An arginine on one of the target's helices stands out at this binding site, its positive charge set among acidic side chains and exposed hydrophobic ones. The target is the exodeoxyribonuclease 7 small subunit from a Syntrophomonadaceae bacterium, and the binder is an antibody Fv.

Target sequence: MSFEKDYNRLQEIVKKLEEGDLPLQTSLELFEEGIGLFRRCQEELSKAEGKISQLIKSVDQGWEPVPLDLTGGRERD

Starting design: VH: EVQLQQSGAELVKPGASVKLSCTASGFDFDYYLFHWVKQRPEQGLEWIGRIFPIVGVERYDPKFQGKATITADTSSNSAYLQVSSLTSEDTAVYYCARYDLLDGAMDYWGQGTSVTVSS VL: DIQMTQTTSSLSASLGDRVTISCRASQDISNYLNWYQQKPDGTVKLLIYYTSKLYSGVPSRFSGSGSGTDYSLTISNLEQEDVATYFCQQVYDSPFTFGGGTKLEIK

Predicted complex (target, then binder):
Amino acid sequence: MSFEKDYNRLQEIVKKLEEGDLPLQTSLELFEEGIGLFRRCQEELSKAEGKISQLIKSVDQGWEPVPLDLTGGRERD
Amino acid sequence: EVQLQQSGAELVKPGASVKLSCTASGFDFDYYLFHWVKQRPEQGLEWIGRIFPIVGVERYDPKFQGKATITADTSSNSAYLQVSSLTSEDTAVYYCARYDLLDGAMDYWGQGTSVTVSS
Amino acid sequence: DIQMTQTTSSLSASLGDRVTISCRASQDISNYLNWYQQKPDGTVKLLIYYTSKLYSGVPSRFSGSGSGTDYSLTISNLEQEDVATYFCQQVYDSPFTFGGGTKLEIK
């Protein structure tokens, strides 16, 4: 759901694993949680990339000059 | 704020199955495992097993393998325990509890569900 | 399976007393030991985790100690609300077994 919460959770998991004094079972479960969160973060980033691409296209179309038309409506001269 | 609401008491016949529910609110369901614990009358606590919903993995005490089935539904923030082929030995209070891998503790427990198996 | 033993099943003490409840593991559990309180109405709460870490909201008169196979819960200045059954649990290796419980009563 929230990318920031998933990312913060993932950072805590990595830190816990780096401490190194965990039972094997706990290490495997933390690793499994981390993989699940990483996958979810990647999905959120992919959605964000898609939205950014749409916004860039909208900005490009909004910033794209309208052809100057001396008979039309734009004084641009 | 944190709540684990368990389903109501069950009176069931031998040989039947029962499915108990545990619904979470007030916290992020995805960051916790959910454990199930059995307590027979005048007896201690027995760990049945647990599920990790975000990973989709469950583990059981071997003595409950085949007897208990633990599932979860992340869309409803709920965990479930099914107990099959009921006998008088299954008469107990069943607790669910959330568990944070980072702390390694069952830090909130549901109120318990009483199951009575009567002949 | 790791067996958890609480040799004292029942304990009687007076208000204001200091009591200690023992828990022994069948093998080294590296401090992965939790303590729970079960009130007479069935309500269960976490008190202590990882041997000695006090859970949020738990009164400081509860403390835990130990290492290896031997662990204990200490209640200082016993109050009426401490009437309960106390369980230890190891979370070192699955299945995550509980001790048999120690029922605390006030004389």

All structures and outcomes here come from computation, and none is measured in an experiment. Residues are numbered sequentially along each chain, not by an antibody scheme. Each round edits the baseline, meaning the best design so far, and is compared with it.

Round 1. If you try heavy-chain Y31D and D100N, what outcome for binding would you anticipate?

Result: A large predicted decline. In the baseline, heavy-chain Y31 in CDR-H1 lies against target K5, R9 (that arginine) and L37, and hydrogen-bonds to D6 and R9. Heavy-chain D100 in CDR-H3 forms a salt bridge with R9. The variant cannot be placed reliably on the target. Losing both an aromatic ring and a counter-charge around R9 is a plausible cause, though the two effects cannot be separated.

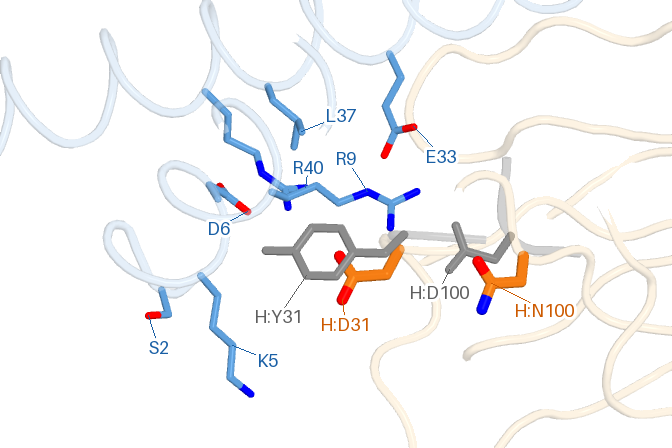
Heavy-chain Y31D and D100N laid onto the baseline pose near target K5, D6, R9 and L37, with old side chains gray, new ones orange and target residues blue. Each close-up shows one of several predicted models, with close polar atoms joined by dashes; the text counts only contacts that most of the models share.

Round 2. Does pairing heavy-chain V55Y with L102E sacrifice binding strength?

Result: Yes, a great deal of predicted strength is lost. Heavy-chain V55 in CDR-H2 rests on target E32. Heavy-chain L102 in CDR-H3 nestles among target R9, E12, I13 and K16, and its backbone hydrogen-bonds to K16. No trustworthy pose emerges for the variant. Glutamate may be unwelcome beside I13 and E12, and the bulkier tyrosine could also contribute.

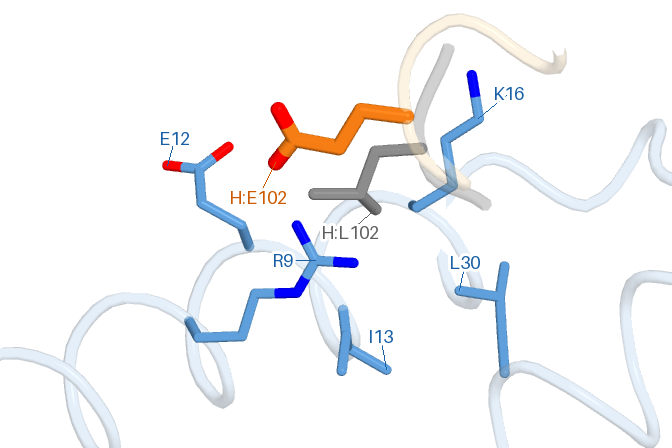
Heavy-chain L102E laid onto the baseline pose near target R9, E12, I13 and K16.

Round 3. If we swap in heavy-chain L101H and L102A, does the binder hold onto the target any differently?

Result: Yes, its modelled hold is far weaker. Heavy-chain L101 covers target E29 and L30, so the two leucines together span two helices. The variant's position is uncertain. Histidine is more polar and alanine much smaller, so the pair probably gives up too much hydrophobic contact.

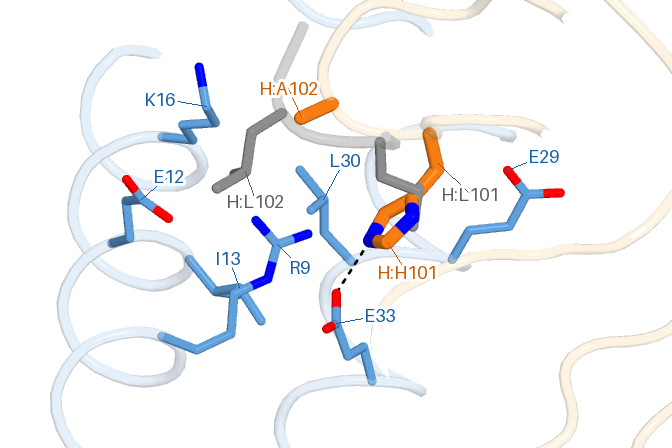
Heavy-chain L101H and L102A with target I13, K16, E29 and L30.

Round 4. Do heavy-chain I54L and light-chain N31S disrupt the binder's association with the target?

Result: No, they are predicted to promote it, and both enter the baseline. Heavy-chain I54 in CDR-H2 touches target L37, while leucine, branching farther from the backbone, reaches E33 as well. Heavy-chain D30 also picks up target M1. Light-chain position 31 in CDR-L1 makes no consistent contact before or after. Broader packing may explain the gain, but neither edit is tested alone.

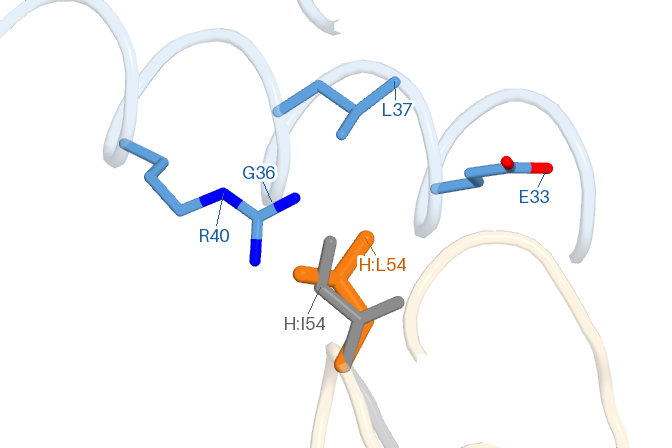
Heavy-chain I54L with target E33, G36, L37 and R40.

Round 5. Would the heavy-chain Y31H variant bind the target better or worse than the baseline?

Result: Worse, by prediction. Histidine still lies against target K5 and R9 and keeps hydrogen bonds to D6 and R9. It loses tyrosine's contact with L37 and its hydrogen bonds to the backbone of K5 and D6. This single edit suggests that tyrosine's shape and hydroxyl supply more than just any aromatic ring does.

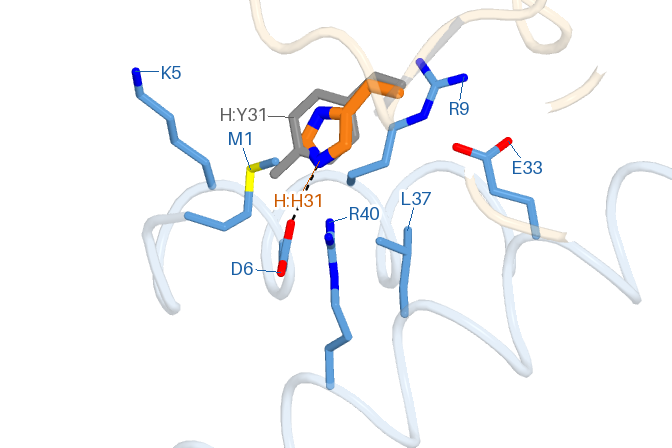
Heavy-chain Y31H with target K5, D6, R9 and L37.

Round 6. What would you expect for binding if you try light-chain S94P?

Result: Essentially no predicted change, so the baseline stays. Light-chain S94 in CDR-L3 hydrogen-bonds through its backbone to target Q25. Proline, which has no backbone NH, leans against Q25 instead. Heavy-chain R59 gains a hydrogen bond to Q25, while heavy-chain D30 loses target M1. These exchanges seem to balance.

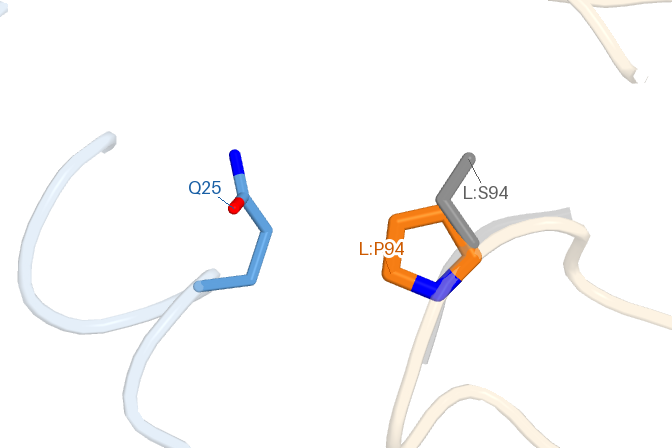
Light-chain S94P with target Q25.

Round 7. Is binding strength sacrificed by heavy-chain Y31D with light-chain S94L?

Result: Yes, computed strength drops. The new aspartate forms salt bridges with target K5 and R40, but sits near the like charge of D6 and has none of tyrosine's packing or hydrogen bonds. Light-chain L94 trades the hydrogen bond to Q25 for packing. The CDR-H3 leucines gain contacts, although heavy-chain L102 loses its hydrogen bond to target K16. Given round 5, the missing tyrosine is the likelier cause.

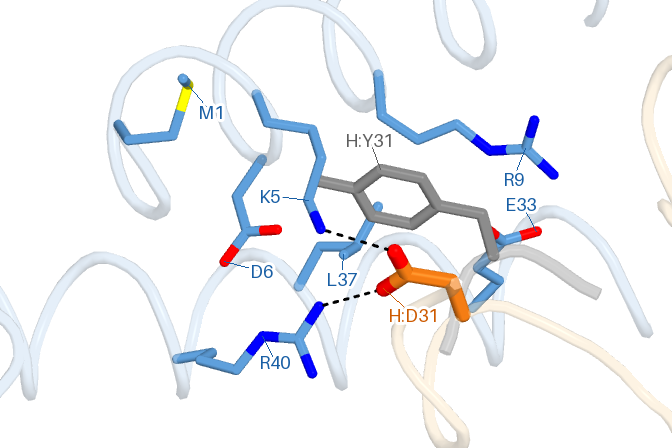
Heavy-chain Y31D with target K5, D6, R9 and R40.

Round 8. With heavy-chain L102K and light-chain S94Y swapped in, does the binder's hold change?

Result: Yes, it is predicted to loosen. With no dependable pose, the new contacts are unknown. Lysine would bring a positive charge to leucine's place between target R9 and K16, which is probably unfavorable. A large tyrosine beside target Q25 may share responsibility.

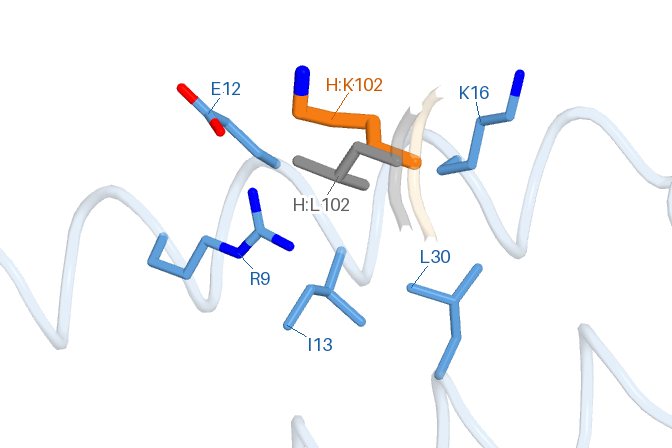
Heavy-chain L102K with target R9, E12, I13 and K16.

Round 9. Is association disrupted by heavy-chain D28H with light-chain F96Y?

Result: Yes, the modelled association suffers. Heavy-chain D28 in CDR-H1 forms a salt bridge with target K5, whereas histidine only grazes that area. In CDR-L3, light-chain F96 brushes target Q25, and the tyrosine adds a hydrogen bond to E29. The lost charge pair may outweigh the new bond.

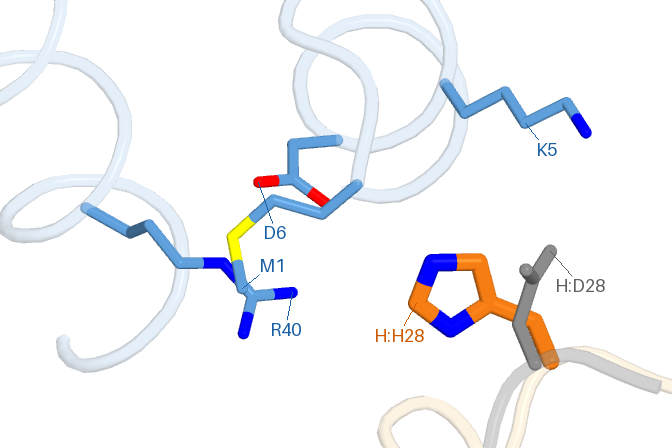
Heavy-chain D28H with target M1, K5, D6 and R40.

Round 10. Would heavy-chain D100G bind better or worse than the baseline?

Result: Worse, as computed. Glycine removes the carboxylate that pairs with target R9, and the variant has no convincing pose. The edit stands alone, so this position matters, perhaps through the salt bridge and perhaps because glycine makes CDR-H3 more flexible.

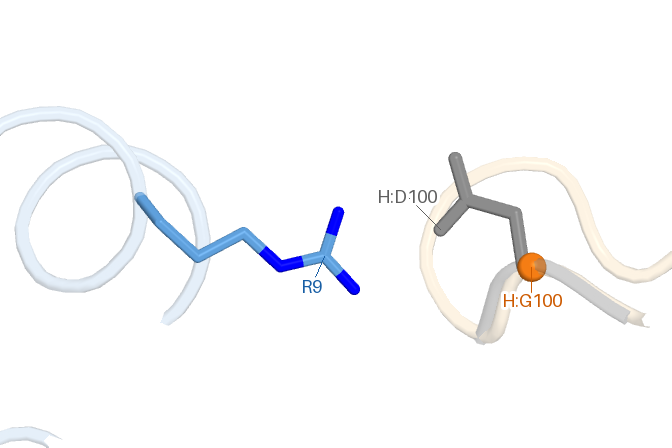
Heavy-chain D100G with target R9.

Round 11. If you try heavy-chain F52I, what outcome would you anticipate?

Result: A predicted improvement, and the edit joins the baseline. Phenylalanine in CDR-H2 rests on target E33, while isoleucine settles against E29 and E32. Heavy-chain R50, already paired with target E29, now packs against it too, although heavy-chain D30 loses target M1. Glutamates have nonpolar stems, and the smaller, branched side chain seems to fit them better.

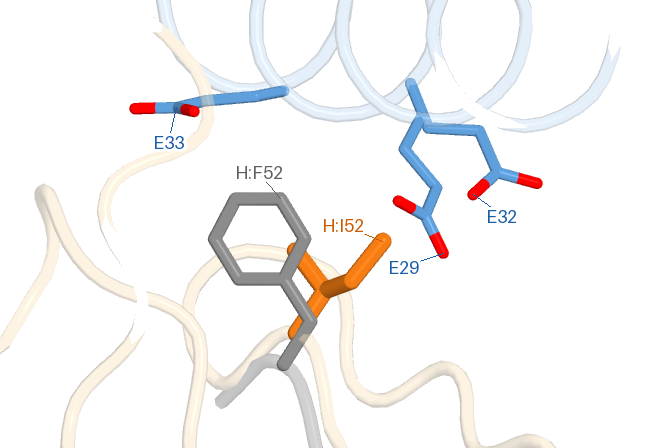
Heavy-chain F52I with target E29, E32 and E33.

Round 12. Do heavy-chain L54I and light-chain F96Y cost binding strength?

Result: No, predicted strength improves, and both are carried forward. Heavy-chain position 54 returns to isoleucine and touches the same target residues as the baseline's leucine: E33, G36 and L37. Light-chain Y96 keeps contact with target Q25 and adds packing and a hydrogen bond to E29. Heavy-chain L33 and L101 gain contacts with target E29 and E33, respectively. The tyrosine hydroxyl is the likelier source of the gain, which would point to heavy-chain D28H as the trouble in round 9, but F96Y is never tested alone.

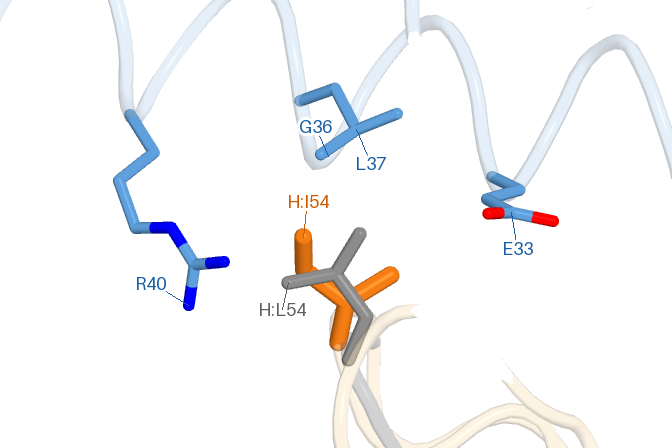
Heavy-chain L54I with target E33, G36 and L37.

Round 13. If we swap in heavy-chain Y32F, does the binder hold on any differently?

Result: Not really; the modelled hold is much as before, and the baseline stays. Neither ring at this CDR-H1 position makes lasting contact with the target, so removing the hydroxyl appears to cost little.

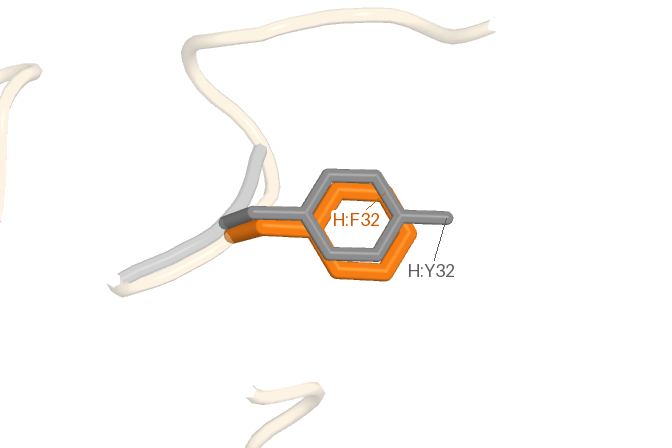
Heavy-chain Y32F, with no target residue close enough to be drawn.

Round 14. Do heavy-chain Y31W and light-chain Y96L disrupt association?

Result: Yes, they are predicted to disrupt it. Like histidine, tryptophan keeps contact with target K5 and R9 but loses L37 and the hydrogen bonds to the backbone of K5 and D6. Light-chain L96 lets go of target Q25 and E29. Heavy-chain D28 also switches its salt bridge from target K5 to R40, close to the like charge of D6. Either tyrosine's removal could explain the decline.

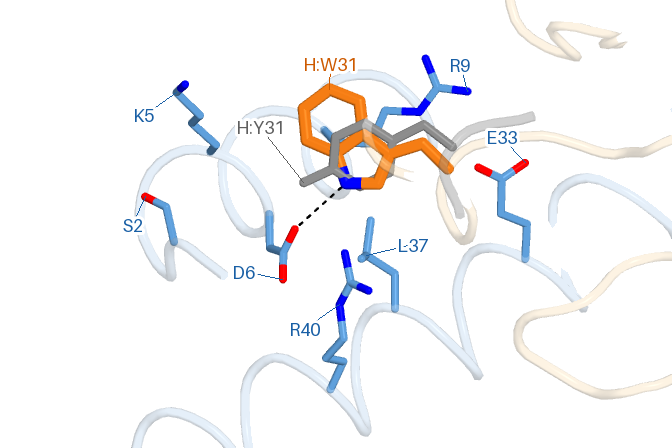
Heavy-chain Y31W with target K5, D6, R9 and L37.

Round 15. Would heavy-chain L102W with light-chain S94A bind better or worse than the baseline?

Result: Neither; predicted binding is about the same, and the baseline stays. Tryptophan keeps leucine's packing partners and adds target L30, but the backbone hydrogen bond to K16 disappears, as does the salt bridge from heavy-chain D100 to target R9. Light-chain A94 touches target Q25, as serine does in this baseline. Extra hydrophobic contact may offset the polar losses.

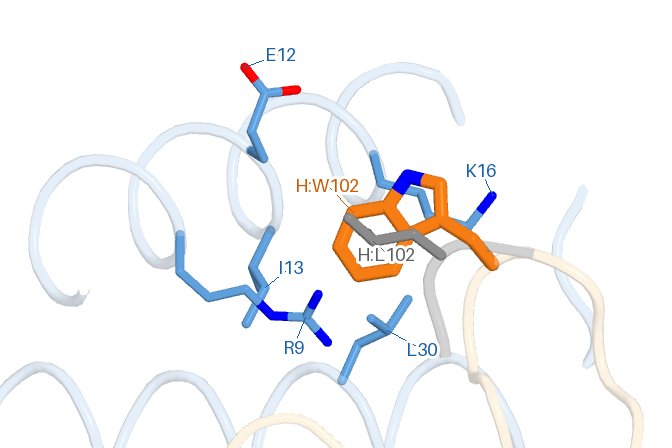
Heavy-chain L102W with target R9, I13, K16 and L30.

The best design overall comes from round 12. It differs from the start by heavy-chain F52I and light-chain N31S and F96Y. Its modelled interface is confident, and its predicted binding is far better than the starting design's.

Final design: VH: EVQLQQSGAELVKPGASVKLSCTASGFDFDYYLFHWVKQRPEQGLEWIGRIIPIVGVERYDPKFQGKATITADTSSNSAYLQVSSLTSEDTAVYYCARYDLLDGAMDYWGQGTSVTVSS VL: DIQMTQTTSSLSASLGDRVTISCRASQDISSYLNWYQQKPDGTVKLLIYYTSKLYSGVPSRFSGSGSGTDYSLTISNLEQEDVATYFCQQVYDSPYTFGGGTKLEIK

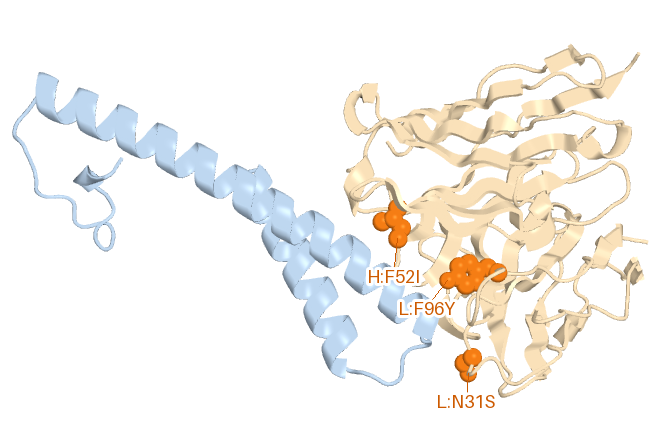
The whole final complex, with the target pale blue, the binder pale orange and side chains that differ from the start as orange spheres.

The predictions favor a binder that surrounds target R9. Heavy-chain position 31 is best served by tyrosine, which combines packing from K5 to L37 with hydrogen bonds around D6. Heavy-chain D100 supplies a counter-charge to R9, and heavy-chain D28 and D30 do the same for target K5 and R40. Heavy-chain L101 and a sizeable hydrophobic residue at 102, leucine or tryptophan, cover target I13 and L30.

Along target E29 to L37, the models favor branched aliphatic side chains at heavy-chain 52, 54 and 55, with heavy-chain R50 and light-chain Y96 as polar partners for E29. Light-chain Y32 and Y92 rest on target P23, though neither is varied. Heavy-chain 32 tolerates phenylalanine, and light-chain 94 appears to accept proline or alanine.

The predictions argue against replacing heavy-chain Y31 or putting glycine at heavy-chain 100. With less certainty, because these edits come in pairs, they also disfavor charged or very small residues at heavy-chain 102, removing the charge at heavy-chain 28, and leucine at light-chain 96.